Q: The target is CST complex subunit Ten1 from Xylaria: MSNGPLPSERTLLSALCKKQIGDKVRFLGCVTDYSTHSGQITLKHRCPKEDGDIEALVDVNLLLKSLKSEQTDLGQWIHVIGYITFLNRTSSSSKITPRVGVQALVLWIARDLDLGTYEKSMLADAN

The starting nanobody, numbered sequentially like the target, is: EVQLVESGGGLVQAGGSLRLSCVASGITVETNIMAWYRQPPGNERDWVATIFGGRPYIADSVKGRFTVSRDNAKNTLYLQMNSLEPEDTATYYCWDTTNKIWGQGTLVTVSS

Here is the predicted structure of the unmutated complex.
Amino acid sequence: MSNGPLPSERTLLSALCKKQIGDKVRFLGCVTDYSTHSGQITLKHRCPKEDGDIEALVDVNLLLKSLKSEQTDLGQWIHVIGYITFLNRTSSSSKITPRVGVQALVLWIARDLDLGTYEKSMLADAN
Amino acid sequence: EVQLVESGGGLVQAGGSLRLSCVASGITVETNIMAWYRQPPGNERDWVATIFGGRPYIADSVKGRFTVSRDNAKNTLYLQMNSLEPEDTATYYCWDTTNKIWGQGTLVTVSS
């Protein structure tokens, strides 16, 4: 992509629930599910300082013709740039697993990922 | 200046249907991410539906009953509400995600 540097767009997956619908985000997550029916990848990234399990439901239907099988393998770490399409919070309900919808514009495999370094960088920016 | 004007609200009996409209000016509905929210009496605003690039996203609580659509020629966003229930009673708002602008809202009251 030809966009300039985007550190201010980088967001921990666990912080996506604090965004608004329509926000453009860039985040890293691990593939936990892929639904070929819906064209949806489920991503998670459990960060020690960000309690709670949040799922990013990533709509990849705009990318299907370029999507490689390796990008949807369970356990794969991928970066996503996209727009938030929904924030599915269960307020005072019994089960609270927040889900955030993202329409992917671009995704790519996080090659040579050092997860600890990534987390430290993102937590420093968040503070 | 961006303006969003909702209409189509009113009183309807349970089981009935209603179509809300949101006419936009100052933006193009086709190219923007547009959403519907609702605020039940005494409660916070809840997300109802989003449309992006013609793809709809619907809240679980109304999936199967509500649909979101647009008419690009009229620059209008729609919310079709079927099988209405009293818990659907709320003020419904159109939301422009790009400019962070709300419409004035249209009240929907569903009587039992």

All structures and binding effects here are inferred by computation, not measured.

What happens with T50V and F52K in the binder's CDR2?

A: Thr50 rests on target Thr85 and hydrogen-bonds to its backbone, while Phe52 lies against target Tyr83 and Gln103. The mutant ranks worse and has no reliable pose. Losing a hydroxyl or putting a charge beside an aromatic ring could be responsible.

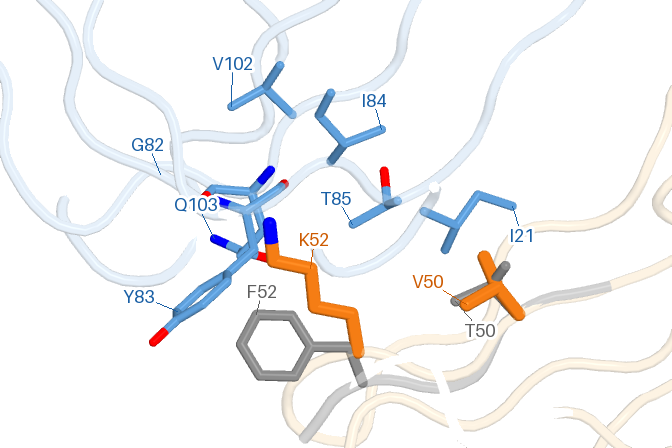
F52K and T50V overlaid on the earlier pose near Tyr83, Thr85 and Gln103, with old side chains gray, new ones orange and target residues blue. Only one of the repeated predictions is pictured each time, with dashes for its possible hydrogen bonds; the discussion ignores those that don't recur across predictions.

Q: What about T50F?

A: A large ring replaces the threonine bonded to target Thr85. Predicted binding is weaker, with no clear placement. Phenylalanine cannot make that side-chain hydrogen bond and may crowd the site.

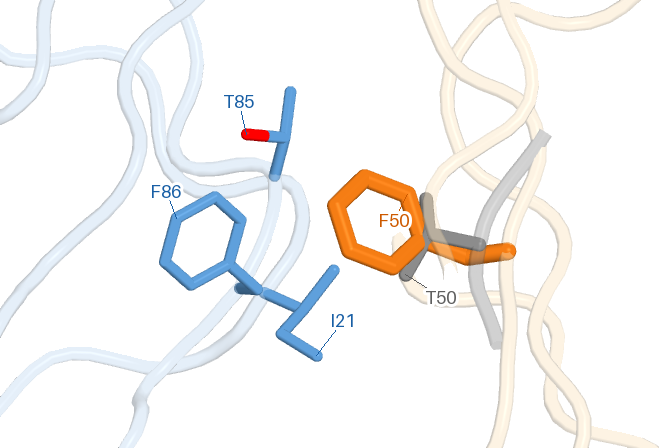
T50F overlaid on the earlier pose near target Ile21, Thr85 and Phe86.

Q: How do T50N, R55V, Y57F and T97N fare together?

A: Besides Thr50, these replace Arg55, which forms a salt bridge with target Asp59 and touches Asn61; Tyr57, which hydrogen-bonds to target Asp59 and Gln103 and covers Thr85 and Phe86; and CDR3's Thr97, against target Ile21 and Gly22. The combination ranks worse. Its pose is uncertain, and no single mutation can be blamed.

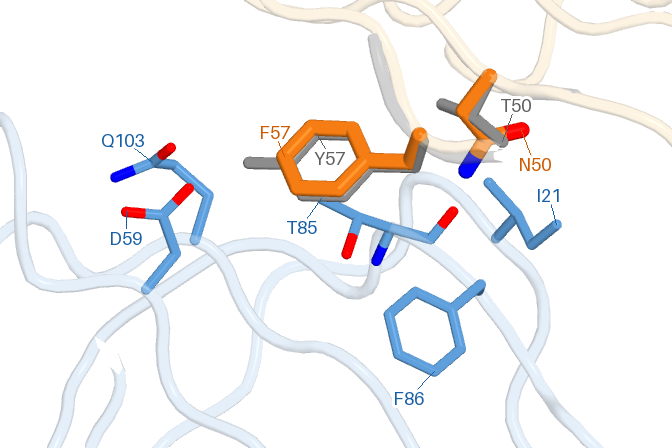
Y57F and T50N overlaid on the earlier pose near target Asp59, Thr85 and Gln103.

Q: And R55E with Y57F?

A: Both original residues make polar contacts with target Asp59. The pair is expected to reduce affinity. No dependable pose emerges, but glutamate would plausibly repel the aspartate that arginine attracts.

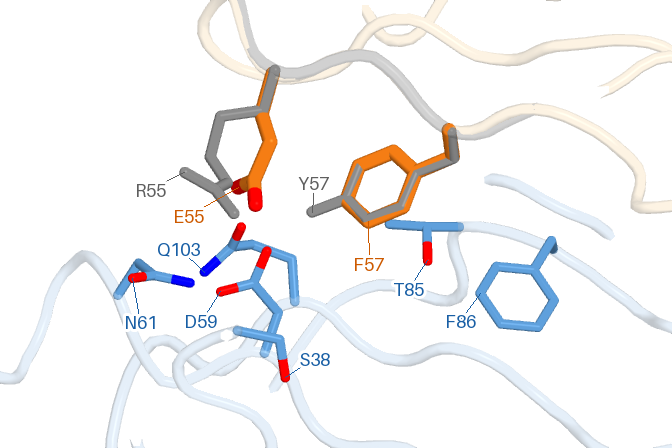
Y57F and R55E overlaid on the earlier pose near target Asp59, Asn61 and Gln103.

Q: What does T50V do alone?

A: It swaps a hydroxyl for a methyl group beside target Thr85. The mutant ranks worse, without a convincing pose. Since valine is nearly threonine's size, the lost backbone hydrogen bond is the likely cause.

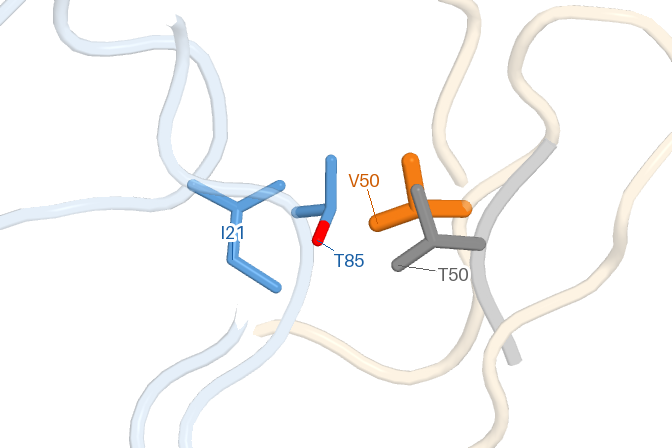
T50V beside target Ile21 and Thr85.

Q: What about I33V and Y57D?

A: CDR1's Ile33 leans on target Tyr83, and Tyr57 spans target Asp59, Thr85, Phe86 and Gln103. Predicted binding weakens, and the placement is unresolved. Both side chains shrink, and the new aspartate may also repel Asp59.

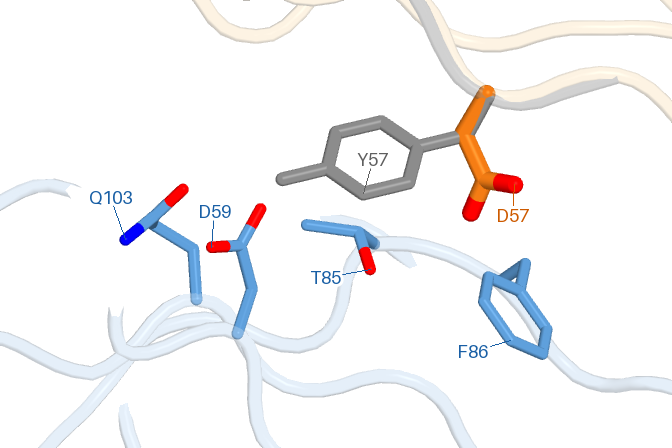
Y57D overlaid on the earlier pose near target Asp59, Thr85, Phe86 and Gln103.

Q: And R55F with K100S?

A: Arg55 pairs with target Asp59, while CDR3's Lys100 pairs with target Asp23 and hydrogen-bonds to Gln20. This mutant ranks worse and lacks a trustworthy pose. Removing both positive charges probably leaves those aspartates without partners.

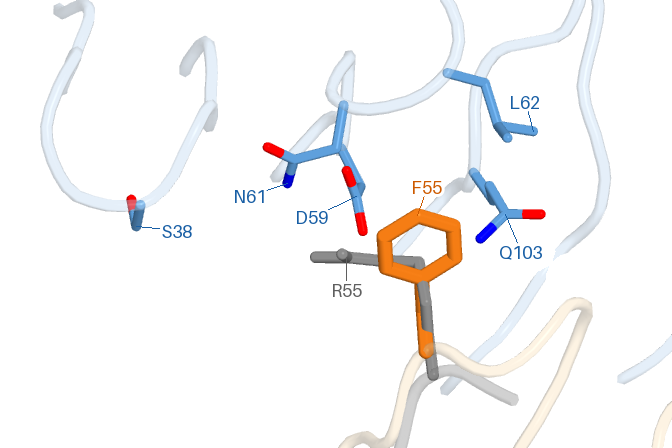
R55F near target Asp59, Asn61 and Gln103.

Q: How about I33H, T50I, Y57I and K100T?

A: The original residues contact target Tyr83, Thr85, Asp59 and Asp23 respectively, among others. Affinity is expected to fall. The pose is unclear, and losing the Thr50 hydroxyl is one of several possible causes.

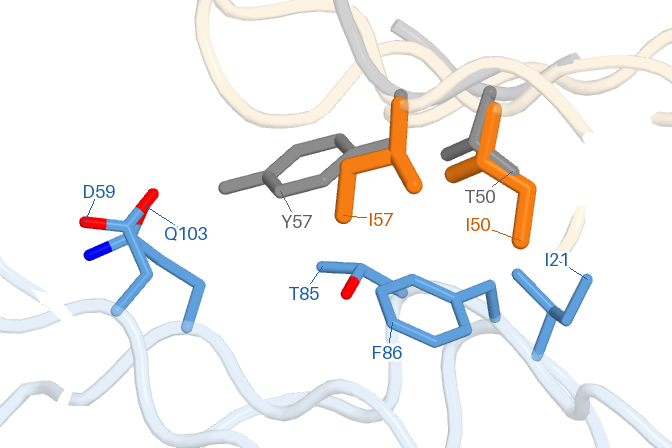
Y57I and T50I overlaid on the earlier pose near target Ile21, Asp59 and Thr85.

Q: What does F52L do?

A: It replaces the ring against target Tyr83 and Gln103. The mutant ranks better and becomes the running best. Leu52 keeps only the Gln103 contact. Binder Ala35 now touches target Ile21, and binder Tyr37 hydrogen-bonds to target Gln20 and the Ile21 backbone. Meanwhile Tyr57 loses both hydrogen bonds, and Arg55 leaves target Asn61. The smaller side chain may let the nanobody settle differently.

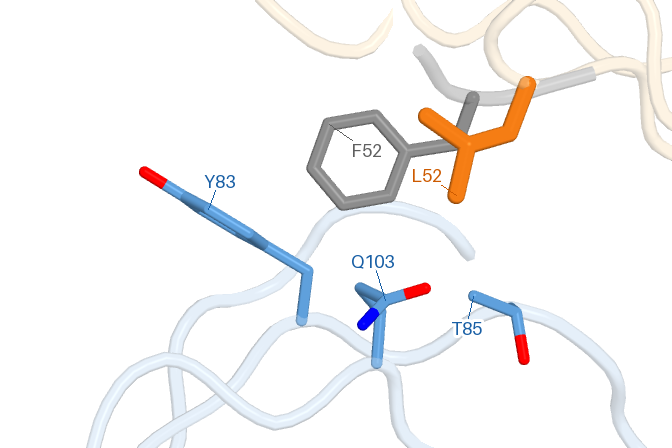
F52L beside target Tyr83, Thr85 and Gln103.

Q: What if Y57R is added?

A: Tyr57 now simply lies over target Thr85 and Phe86. Predicted binding is weaker than for the running best, with no settled pose. Despite nearby target Asp59, this spot seems to prefer an aromatic ring to a positive charge.

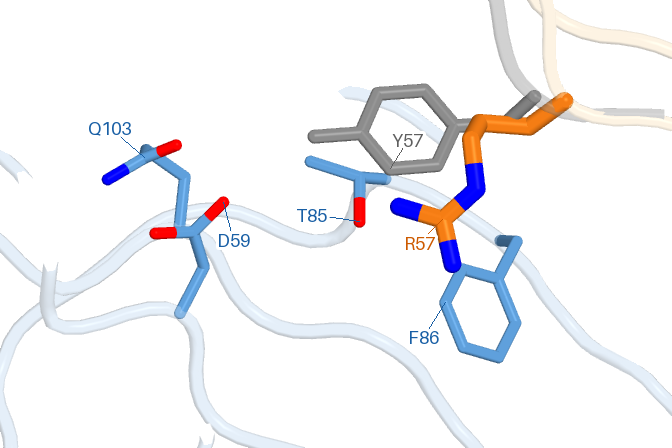
Y57R near target Asp59, Thr85, Phe86 and Gln103.

Q: And I33V, R55K, Y57V and T97K?

A: Ile33 touches target Tyr83, Arg55 pairs with Asp59, Tyr57 covers Thr85 and Phe86, and Thr97 meets Ile21 and Gly22. The mutant ranks far worse. It cannot be placed reliably, though lost nonpolar surface and a long lysine at 97 may both contribute.

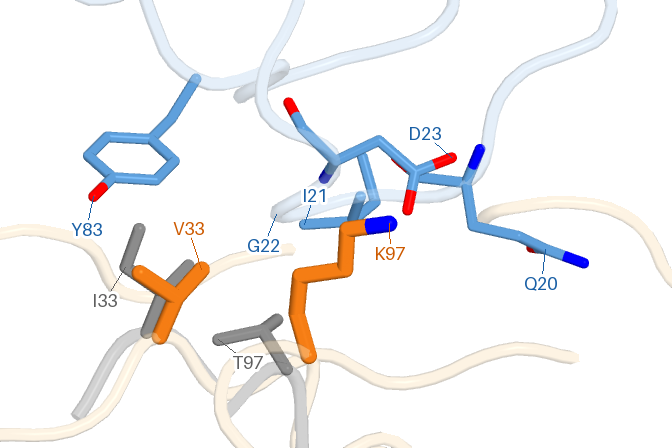
T97K and I33V overlaid on the earlier pose near target Ile21, Gly22 and Tyr83.

Q: What about T50P, L52W, I58A and A59L?

A: Thr50 touches target Ile21 and bonds to Thr85, Leu52 meets target Gln103, and binder Ile58 and Ala59 only graze target Asn88. Predicted binding is much weaker, and the pose is undetermined. Proline removes the hydroxyl and may distort the strand, while tryptophan may be too bulky.

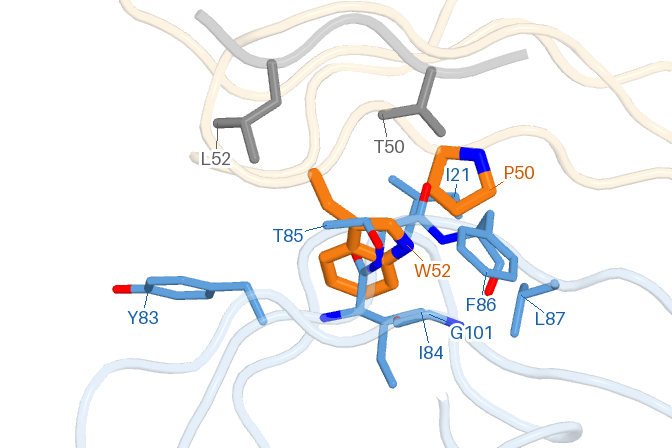
L52W and T50P overlaid on the earlier pose near target Tyr83, Thr85 and Phe86.

Q: How do T97S and T98E fare?

A: Thr97 sits against target Ile21 and Gly22, whereas Thr98 has no lasting contact. The pair is expected to enhance affinity and joins F52L in the running best. Ser97 just brushes the same residues, and Glu98 stays free. Binder Ile33 gains target Gly22, Leu52 reaches Tyr83, and Arg55 regains Asn61, while the recent Ala35 contact and Tyr37 hydrogen bonds disappear. A small shift in seating may explain the gain, but neither mutation is isolated.

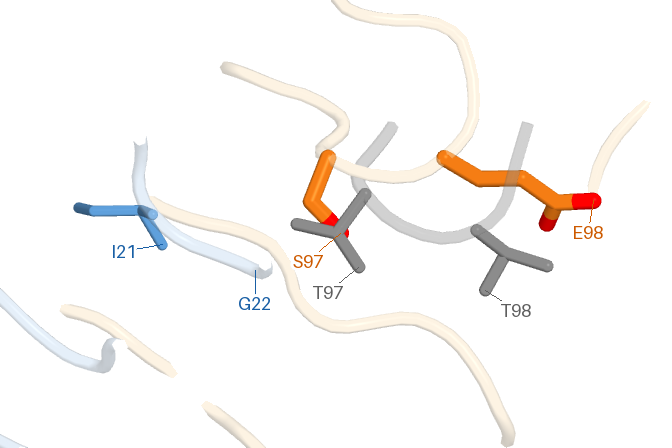
T97S and T98E with target Ile21 and Gly22.

Q: What about R55H with W95T?

A: Arg55 engages target Asp59 and Asn61, and CDR3's Trp95 rests on target Gln20. The mutant ranks far worse, with no credible pose. Shorter, mostly neutral histidine probably loses the salt bridge, and threonine offers much less surface than tryptophan.

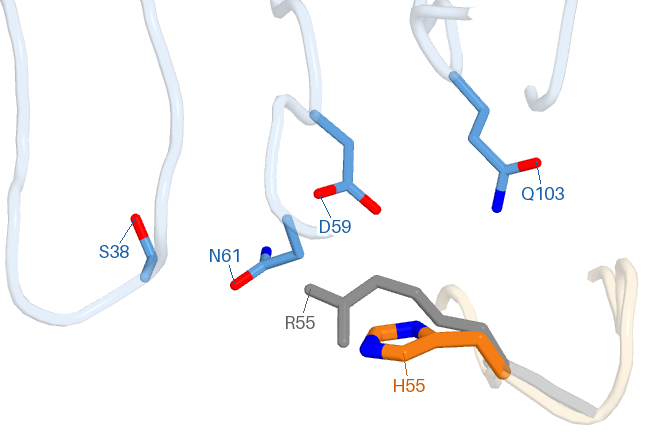
R55H overlaid on the earlier pose near target Asp59, Asn61 and Gln103.

Q: And I33V, T50R, Y57F and S97H?

A: Ile33 touches target Gly22 and Tyr83, Thr50 bonds to Thr85, Tyr57 again bonds to Asp59 and Gln103, and Ser97 skims Ile21 and Gly22. A large drop in affinity is expected. The pose is doubtful, but crowding at 50 and 97 is plausible.

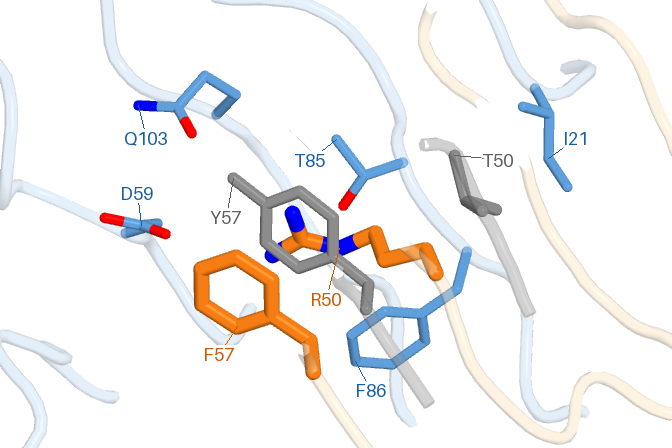
Y57F and T50R near target Ile21, Asp59, Thr85 and Gln103.

Q: What happens with G53L, P56T, Y57F and N99T?

A: Only Tyr57 has steady contacts, with target Asp59, Thr85, Phe86 and Gln103. Predicted binding is stronger, so all four enter the running best. Leu53 reaches target Tyr83, and Phe57 lies against Asp59, Thr85 and Gln103. Binder Arg55 adds a contact with target Leu62 and a hydrogen bond to Gln103, while Thr56 and Thr99 make no steady contacts. The extra packing may help, though credit cannot be divided. The Tyr57 hydroxyl appears dispensable here, so earlier mutants carrying Y57F may have suffered from their other mutations.

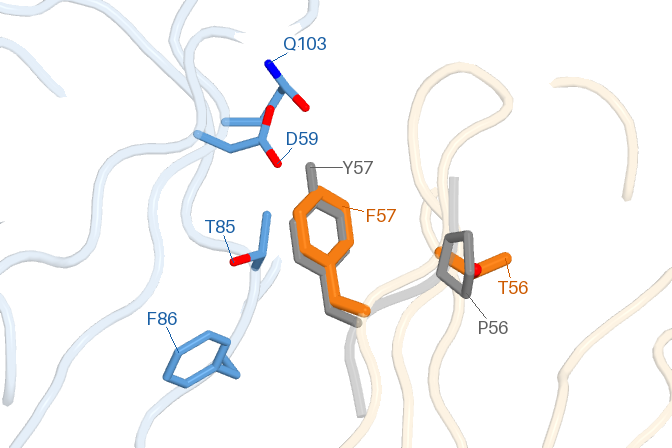
Y57F and P56T near target Asp59, Thr85, Phe86 and Gln103.

Q: How about T28I and L52F?

A: Thr28 has no persistent contact, and Leu52 touches target Tyr83 and Gln103. The mutant ranks about the same, so the running best stands. Ile28 remains free, and Phe52 keeps both contacts. Binder Phe57 gains target Phe86, but Leu53 leaves Tyr83 and Arg55 loses its Gln103 bond. These shifts may cancel, suggesting that leucine's advantage at 52 depends on its surroundings.

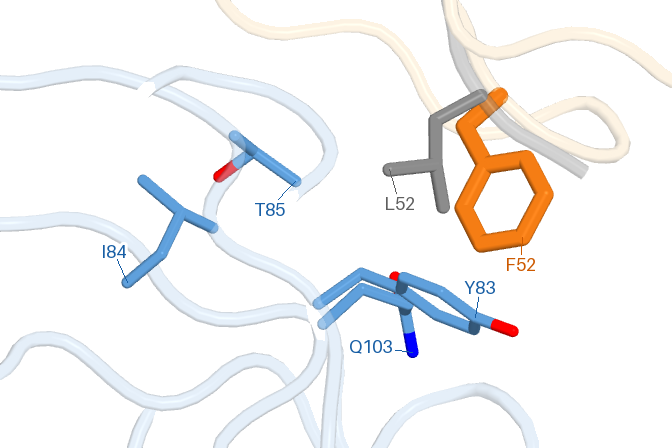
L52F near target Tyr83, Thr85 and Gln103.

Q: What does I33N do?

A: Ile33 lies against target Gly22 and Tyr83. The mutant ranks far worse. Asn33 holds no steady contact, binder Arg55 loses target Asn61, and Phe57 loses Asp59. Hydrophobic packing at 33 apparently helps seat CDR2 as well.

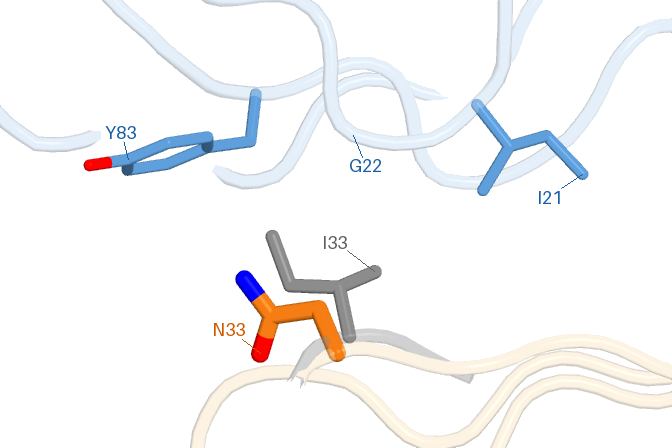
I33N near target Ile21, Gly22 and Tyr83.

Q: Which design is best overall?

A: The one carrying F52L, G53L, P56T, Y57F, T97S, T98E and N99T. It ranks far better than the start, and its predicted interface is moderately confident. Its sequence is: EVQLVESGGGLVQAGGSLRLSCVASGITVETNIMAWYRQPPGNERDWVATILLGRTFIADSVKGRFTVSRDNAKNTLYLQMNSLEPEDTATYYCWDSETKIWGQGTLVTVSS

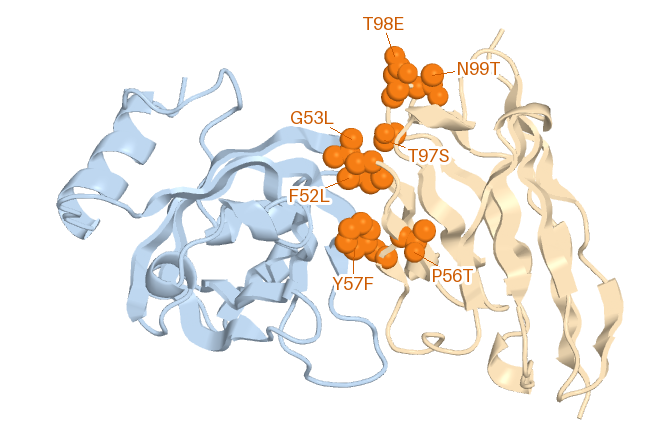
The whole final complex, with the target pale blue, the binder pale orange and side chains that differ from the start as orange spheres.

Q: What does this target want from a binder?

A: The predictions favor hydrophobic cover for target Tyr83, supplied by binder Ile33, leucine or phenylalanine at 52, and perhaps Leu53. They favor threonine at 50 for the target's Thr85 backbone, arginine at 55 for Asp59, and an aromatic ring at 57 over Thr85. Binder Tyr37, Trp47 and Trp95 cover target Ile21, and Lys100 meets Gln20, though none is tested alone. A small residue seems to suit 97.

The predictions disfavor replacing Thr50, putting polar asparagine at 33 or placing a charge at 57. Every mutant lacking Arg55 also ranks worse, although each carries other mutations.